The target is the molybdopterin synthase sulfur carrier subunit from bacteria.

Target sequence: MMSKIRTTIKFFASMKDAIGERERTVLLPEGSNVDYILKDLKNQYPKLAKMIDCSFIALNEEYALKHTLLKEGDSLAIIPPVSGG

Starting nanobody, numbered sequentially along the chain: QVQLVESGGGLVQAGGSLRLSCAASGRISSNDILAWFRQAPGKEREFVAAVAGNGYAKYADSVKGRFTISRDNAKNTVFLQMNSLKPEDTAVYYCAALVFLSGYDDGEIAFYWGQGTQVTVSS

Predicted complex (target, then binder):
């Protein structure tokens, strides 16, 4: 049985408005990194790819790079540099 | 609340350089994001660049490689170094602060805006 980790994704500002969710809990393979989530979101929402690329990522309230590994119970905030709309 | 005052705008020839500054005061922390936006006549305000407290920066595609954003956390000041300026860069440039009102718990960000500084790039 493959180990899975639980991560909560929080969407801010225009990201929240475009996706229609404030947060989402996902199960990911152990060893996943921030980039795994960003690529998955870009696949689900291709029109948001530029917004995602310009977004800041905070992992457990600390700004993180996309190579950062995820752990069980991590909270990841996606913060676009634009207001909603 | 947060107050933002821009400076450094002016008239410059195409190919020239200009450095904008923005002093932020009030409730600003290193978790907050400082940014520059711009608005040309008859157009919508558009994102230019933003920087987090740890120095991570994001840029609009139209300015990558020409503009550099930075911040001095001790002085709560954000800078925009604009090189290789083009007439298309002509706009009012606005400093902005993206302030997390309740941390990351509720997804709320307050936007604070400066009054703007005019940048005019002549051909």
């Amino acid at each position: 049985m493959m180990s899975k980790i639980r991560t909560t994704i929080k969407f801010f500002a225009s990201m929240k408005d475009a996706i229609g969710e404030r947060e989402r809990t996902v199960l990911l393979p152990e060893g996943s990194n921030v980039d795994y989530i960003l690529k998955d979101l870009k696949n689900q929402y291709p029109k948001l790819a530029k917004m995602i690329d310009c977004s800041f990522i905070a992992l457990n309230e600390e700004y993180a790079l996309k190579h950062t590994l995820l752990k069980e119970g991590d909270s990841l905030a996606i913060i676009p540099p634009v207001s909603g709309g | 609340q947060v107050q933002l005052v821009e400076s450094g705008g002016g008239l410059v020839q195409a190919g020239g350089s200009l450095r904008l500054s923005c002093a932020a005061s009030g409730r600003i922390s290193s978790n907050d994001i400082l940014a520059w936006f711009r608005q040309a006549p008859g157009k919508e305000r558009e994102f230019v660049a933003a920087v987090a407290g740890n120095g991570y920066a994001k840029y609009a595609d139209s300015v990558k490689g020409r503009f550099t954003i930075s911040r001095d956390n001790a002085k709560n000041t954000v800078f925009l170094q604009m090189n290789s300026l083009k007439p298309e860069d002509t706009a009012v440039y606005y400093c902005a602060a993206l302030v997390f009102l309740s941390g990351y718990d509720d997804g709320e960000i307050a936007f604070y805006w400066g009054q703007g500084t005019q940048v005019t790039v002549s051909s």

All structures and binding outcomes here are computer predictions, not measurements.

If the binder's Asn31 is changed to Tyr, is the result a stronger or weaker binder?

Prediction: Neither; it is comparable to the starting design, which remains the template. Asn31, in CDR1, hydrogen bonds through its backbone to target Tyr63. Tyr keeps that bond, and also lies against and hydrogen bonds to target Glu61. Elsewhere, binder Ile33 reaches target Ile79, while binder Gly107 and Glu108 engage target Lys16. These extra contacts bring no apparent advantage.

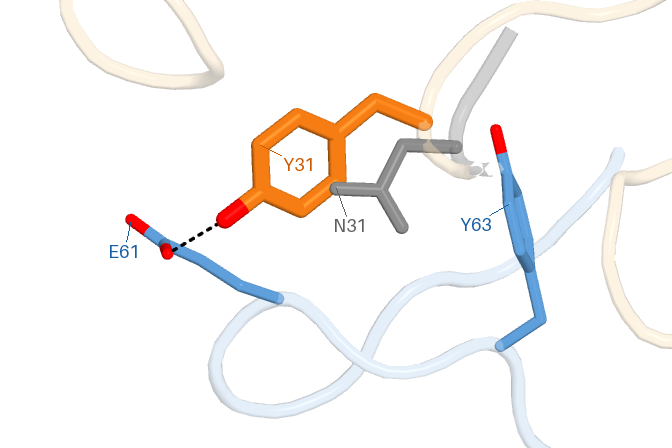
Asn31 to Tyr near target Glu61 and Tyr63, with the old side chain in gray, the new one in orange and target residues in blue. Here and below, any dashes link polar atoms that lie close in one sampled model; the discussion ignores those that don't recur across predictions.

Does changing Gly107 to Tyr compromise binding?

Prediction: It doesn't; it strengthens it, and this mutant becomes the template. Gly107, in CDR3, only grazes target Phe12, Ala13 and Lys16. Tyr rests against target Lys10, Lys16 and Arg22, hydrogen bonds to Glu23 and forms a backbone-to-backbone bond with Ala13. Binder Glu108 gains a salt bridge to Lys16, and binder Ile109 meets Ala13. Tyrosine probably suits this charged patch because its ring can lie along the hydrocarbon stems of lysine and arginine while its hydroxyl finds a polar partner.

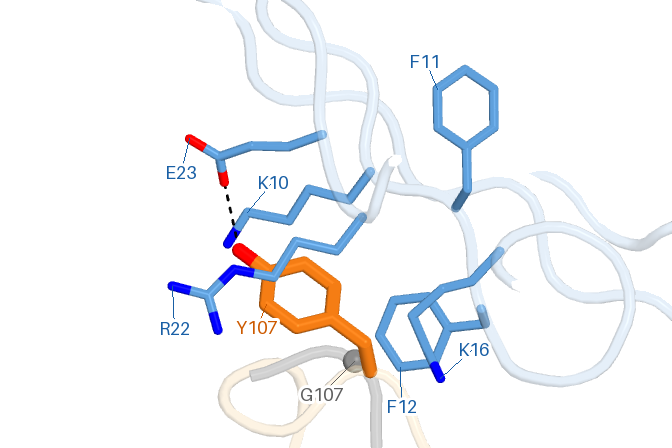
Gly107 to Tyr beside target Lys10, Phe11, Phe12, Lys16, Arg22 and Glu23.

Does the mutant combining Ala50 to Gly with Tyr56 to Ile enhance binding to the target?

Prediction: Yes, it enhances binding, and both CDR2 changes enter the template. Ala50 sits against target Phe56, which Gly hardly reaches. Ile56 covers the same target loop residues as the tyrosine it replaces: Tyr63, Ala64 and Leu65. Binder Asn54 also gains a hydrogen bond to the backbone of Tyr63. The smaller side chains may let CDR2 settle more comfortably, but neither change can take the credit alone.

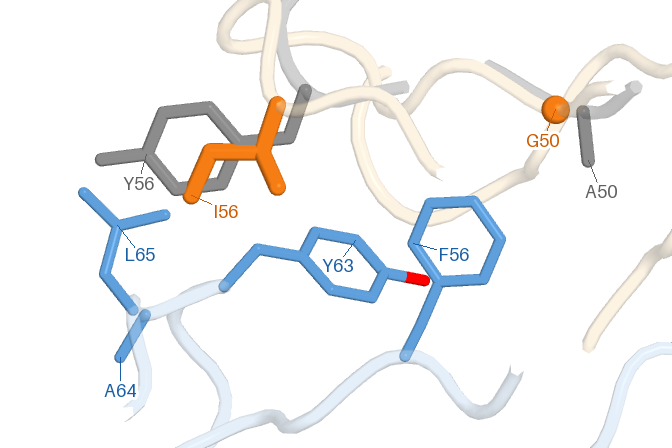
Ala50 to Gly and Tyr56 to Ile, with target Phe56, Tyr63, Ala64 and Leu65.

True or false: does Asn31 to Ser boost the binder's affinity?

Prediction: False; affinity stays level, and the template keeps Asn. Both residues make the same backbone hydrogen bond to target Tyr63. A bond made by the main chain needs no particular side chain, which may explain why Ser and Tyr are both tolerated here.

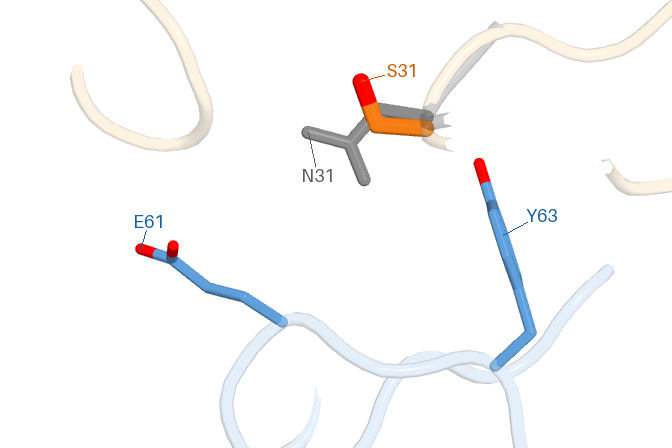
Asn31 to Ser near target Glu61 and Tyr63.

With Gly50 changed back to Ala and Tyr107 back to Gly, would you call the binder stronger or weaker?

Prediction: Much weaker, so the template stands. In the template, Gly50 skims target Phe56, and Tyr107 spans Lys10, Ala13, Lys16, Arg22 and Glu23. The mutant has no reliable bound arrangement from which to read new contacts. Losing the tyrosine plausibly hurts, though the changes are not separated. The starting design has both Ala50 and Gly107 and still docks, so the size of the drop is not fully explained.

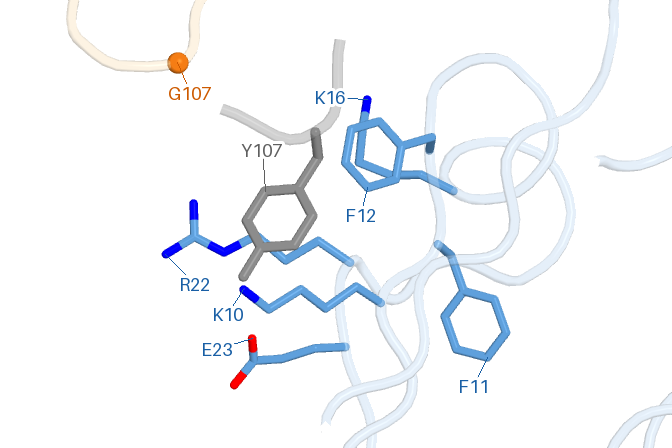
Tyr107 to Gly, with the mutant laid onto the template's pose beside target Lys10, Phe11, Phe12, Lys16, Arg22 and Glu23.

Can you tell whether Ser30 to Asp compromises binding?

Prediction: No, binding is intact, at about the same level, and the template keeps Ser. This CDR1 position only brushes target Tyr63 with either residue. It seems too peripheral for an added negative charge to matter.

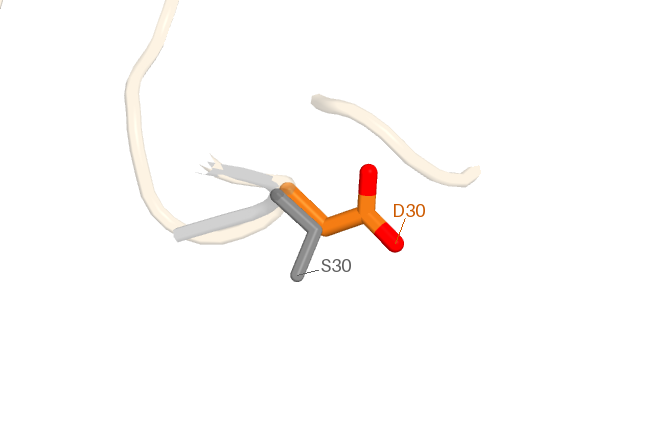
Ser30 to Asp, with no target residue close enough to be drawn.

Is binding enhanced in the mutant with Tyr104 to His and Glu108 to Pro?

Prediction: No, it is greatly reduced, and neither CDR3 change is kept. Tyr104 lies across target Phe12, Ala58, Glu61, Ala77 and Ile79, a mostly nonpolar strand surface, whereas the smaller, more polar His holds no consistent contact. Glu108 pairs with target Lys16, while Pro loses that salt bridge and only just reaches Phe12. Binder Tyr107 also lets go of Ala13, Lys16 and Arg22. Proline may distort the loop while histidine deprives it of an anchor, but their shares of the loss are unknown.

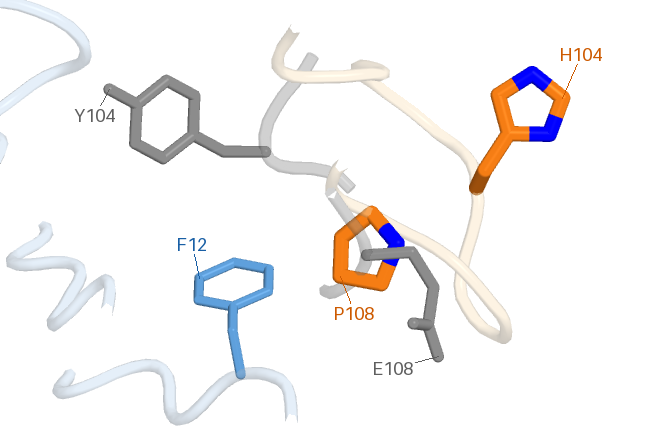
Tyr104 to His and Glu108 to Pro near target Phe12, with the template laid onto the mutant's pose.

True or false: does affinity rise when Ala52 becomes Tyr?

Prediction: False; affinity falls steeply, and Ala stays. The methyl group of Ala52, in CDR2, nestles against target Phe56 and Tyr63. With Tyr, the binder finds no dependable placement on the target. A space bordered by two aromatic rings probably has no room for a third.

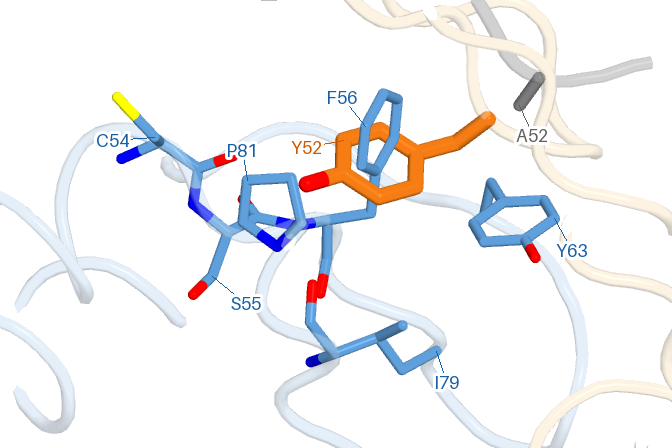
Ala52 to Tyr, with the mutant laid onto the template's pose near target Cys54, Ser55, Phe56, Tyr63, Ile79 and Pro81.

If Asn31 to Tyr is made on the present template, is the binder stronger or weaker?

Prediction: Neither; it is comparable to before, and Asn is retained. Tyr again preserves the backbone bond to target Tyr63 and adds ring contact and a hydrogen bond with Glu61. Those additions may simply offset the cost of drawing water away from the glutamate.

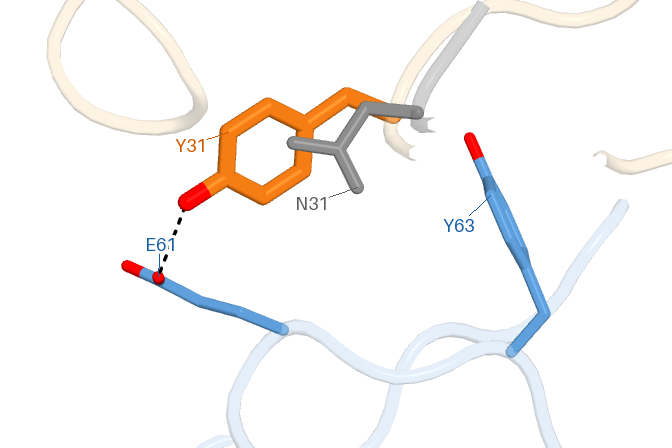
Asn31 to Tyr on the present template, near target Glu61 and Tyr63.

Does Val51 to Ala compromise binding?

Prediction: No, binding is essentially unchanged, and the template keeps Val. Either residue makes only glancing contact with target Phe56. Although it lies between two CDR2 positions close to that ring, this side chain appears to contribute little to the interface.

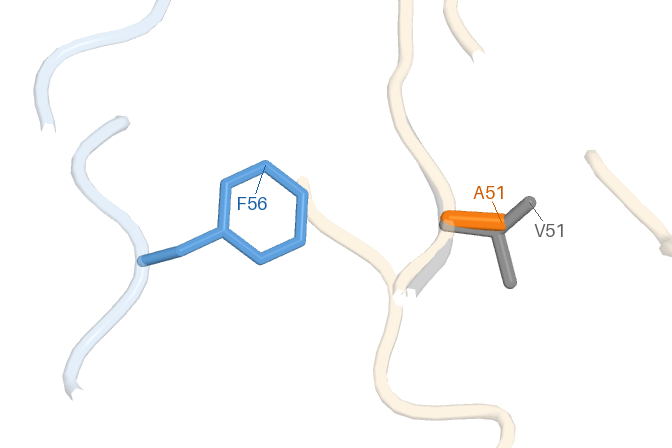
Val51 to Ala near target Phe56.

Does the Asn54 to Thr mutant enhance binding?

Prediction: No, it reduces binding, so Asn stays. Asn54, in CDR2, hydrogen bonds to the backbone of target Tyr63, while Thr scarcely meets that residue. Threonine is also polar, but its shorter, branched side chain probably lacks the reach or angle to replace the amide.

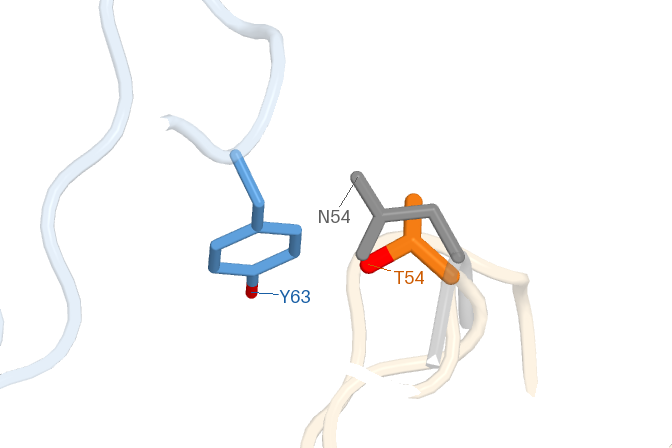
Asn54 to Thr beside target Tyr63.

True or false: does Gly50 to Tyr boost affinity?

Prediction: False; affinity drops sharply, and the template keeps Gly. Gly50 lies just at the edge of contact with target Phe56, and the Tyr mutant yields no trustworthy complex. Light contact need not mean spare room: this position accommodates Ala in the starting design, but a whole ring probably collides with the target.

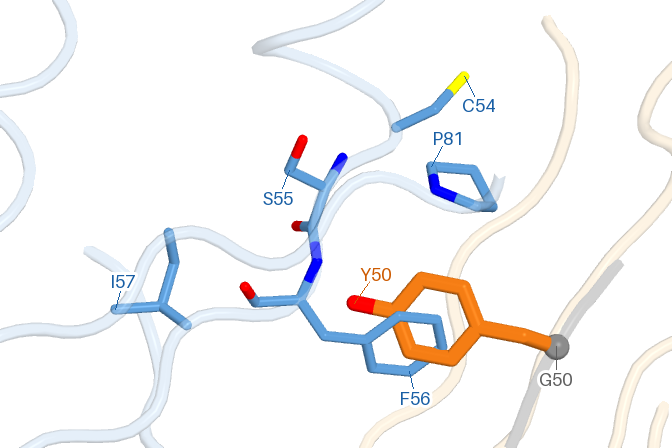
Gly50 to Tyr, with the mutant laid onto the template's pose near target Cys54, Ser55, Phe56, Ile57 and Pro81.

If Asn31 to Tyr and Tyr107 to Lys are made together, is the result stronger or weaker?

Prediction: Weaker, and neither change is carried forward. Tyr31 keeps the backbone bond to target Tyr63 and adds a hydrogen bond to Glu61. Lys107 lies against target Lys10, Phe12 and Arg22 and forms a salt bridge with Glu23, but lacks the tyrosine's contact with Lys16 and backbone bond to Ala13.

The rest of CDR3 shifts too. Binder Tyr104 gains a hydrogen bond to Tyr63 but leaves Ala77, binder Ile109 leaves Ala13 and Ile79, and binder Asp105 approaches the like-charged Glu61. Since Asn31 to Tyr alone makes little difference on this template, Lys107 is the likely cause. Its salt bridge may not compensate for losing the ring and placing a positive charge among basic residues.

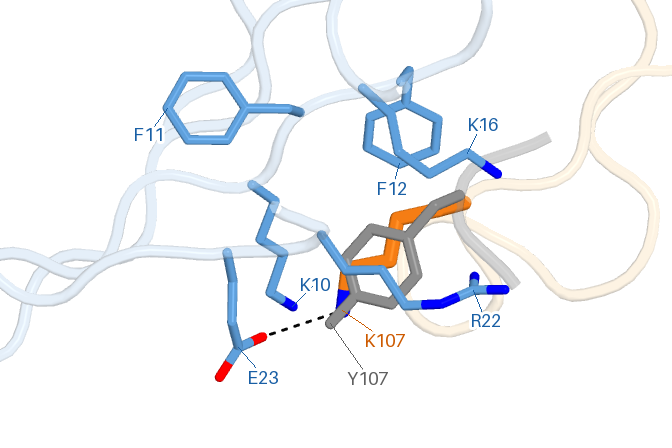
Tyr107 to Lys beside target Lys10, Phe11, Phe12, Lys16, Arg22 and Glu23.

Is binding compromised by Ala52 to Lys together with Phe111 to Val?

Prediction: Yes, severely, and the template is unchanged. Ala52 fits against target Phe56 and Tyr63, while Phe111, in CDR3, covers Val82 and Ser83 near the target's C-terminus. The mutant's placement is too uncertain to assign contacts. A long, charged Lys may crowd position 52, as Tyr appears to, and Val may be too short to replace the ring at 111. Either or both could be responsible.

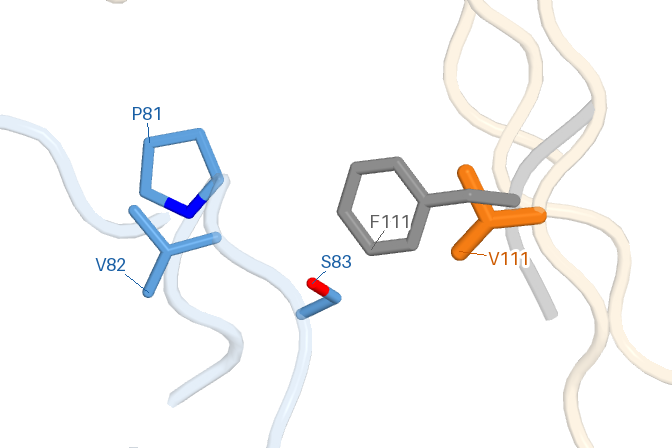
Phe111 to Val, with the mutant laid onto the template's pose near target Pro81, Val82 and Ser83.

Does the mutant with Lys58 to Phe and Tyr107 to Gly enhance binding?

Prediction: No, it reduces binding drastically, and both changes are dropped. Lys58, in CDR2, runs alongside target Cys54 and Phe56, and Tyr107 holds the patch around Lys16 and Arg22. No convincing bound structure emerges for the mutant. Removing the tyrosine is a likely contributor, given its earlier benefit, so the effect of a rigid ring at 58 remains unclear.

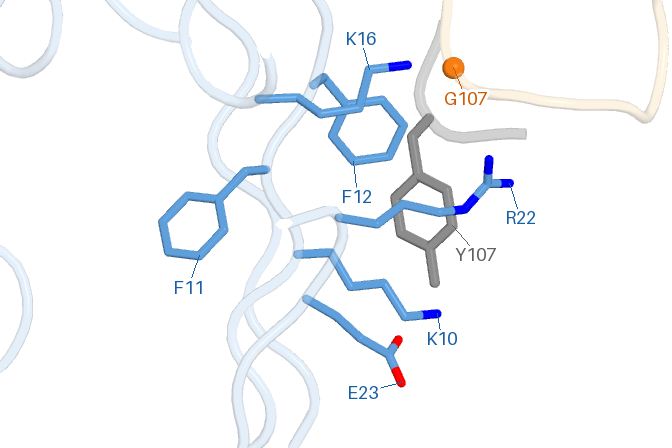
Tyr107 to Gly beside target Lys10, Phe11, Phe12, Lys16, Arg22 and Glu23.

True or false: does Phe100 to Leu boost affinity?

Prediction: True, affinity goes up, and this mutant becomes the template. Phe100, in CDR3, contacts target Phe12 and Ile79, while Leu keeps only Phe12. Binder Tyr104 also leaves Ile79 but gains a backbone hydrogen bond to target Lys10, and binder Ile109 reaches target Pro80. A smaller nonpolar side chain may let the surrounding loop seat better, even though it touches less itself.

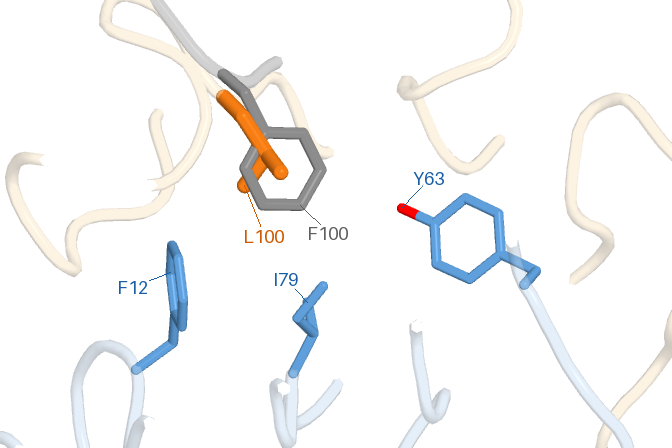
Phe100 to Leu near target Phe12, Tyr63 and Ile79.

The best design overall carries Ala50 to Gly, Tyr56 to Ile, Phe100 to Leu and Gly107 to Tyr. It is predicted to bind far better than the starting nanobody, with a confidently modelled interface.

Final sequence: QVQLVESGGGLVQAGGSLRLSCAASGRISSNDILAWFRQAPGKEREFVAGVAGNGIAKYADSVKGRFTISRDNAKNTVFLQMNSLKPEDTAVYYCAALVLLSGYDDYEIAFYWGQGTQVTVSS

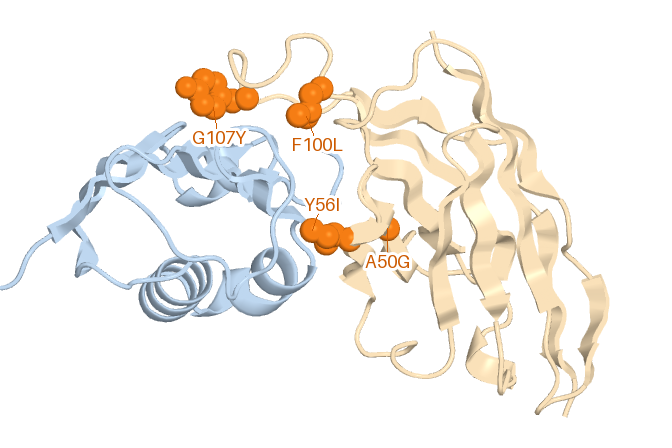
The whole final complex, with the target in pale blue, the binder in pale orange and side chains that differ from the start as orange spheres.

Against this target, the predictions favor a CDR3 that covers the nonpolar surface around target Phe12 and reaches the charged patch beside it. Binder Tyr107 has the clearest support, offering a ring for the basic side chains and a hydroxyl for Glu23. Leu is preferred to Phe at 100. Tyr104 and Glu108, which pairs with target Lys16, are worth keeping, although they are only tested together. Binder Ile109 and Phe111 extend the nonpolar cover along target Ile79 to Ser83, helped by Phe37, Phe47 and Leu98 at target Pro81.

Around target Phe56 and Tyr63, the predictions favor a compact CDR2: Gly50 paired with Ile56, a small Ala52, and Asn54 for its hydrogen bond to the target backbone. Binder Ile33 and Lys58 complete this contact. Positions 30, 31 and 51 tolerate the changes tried but gain nothing from them. The predictions argue against bulky residues at 50 or 52, Thr at 54, Gly or Lys at 107, and His104 combined with Pro108.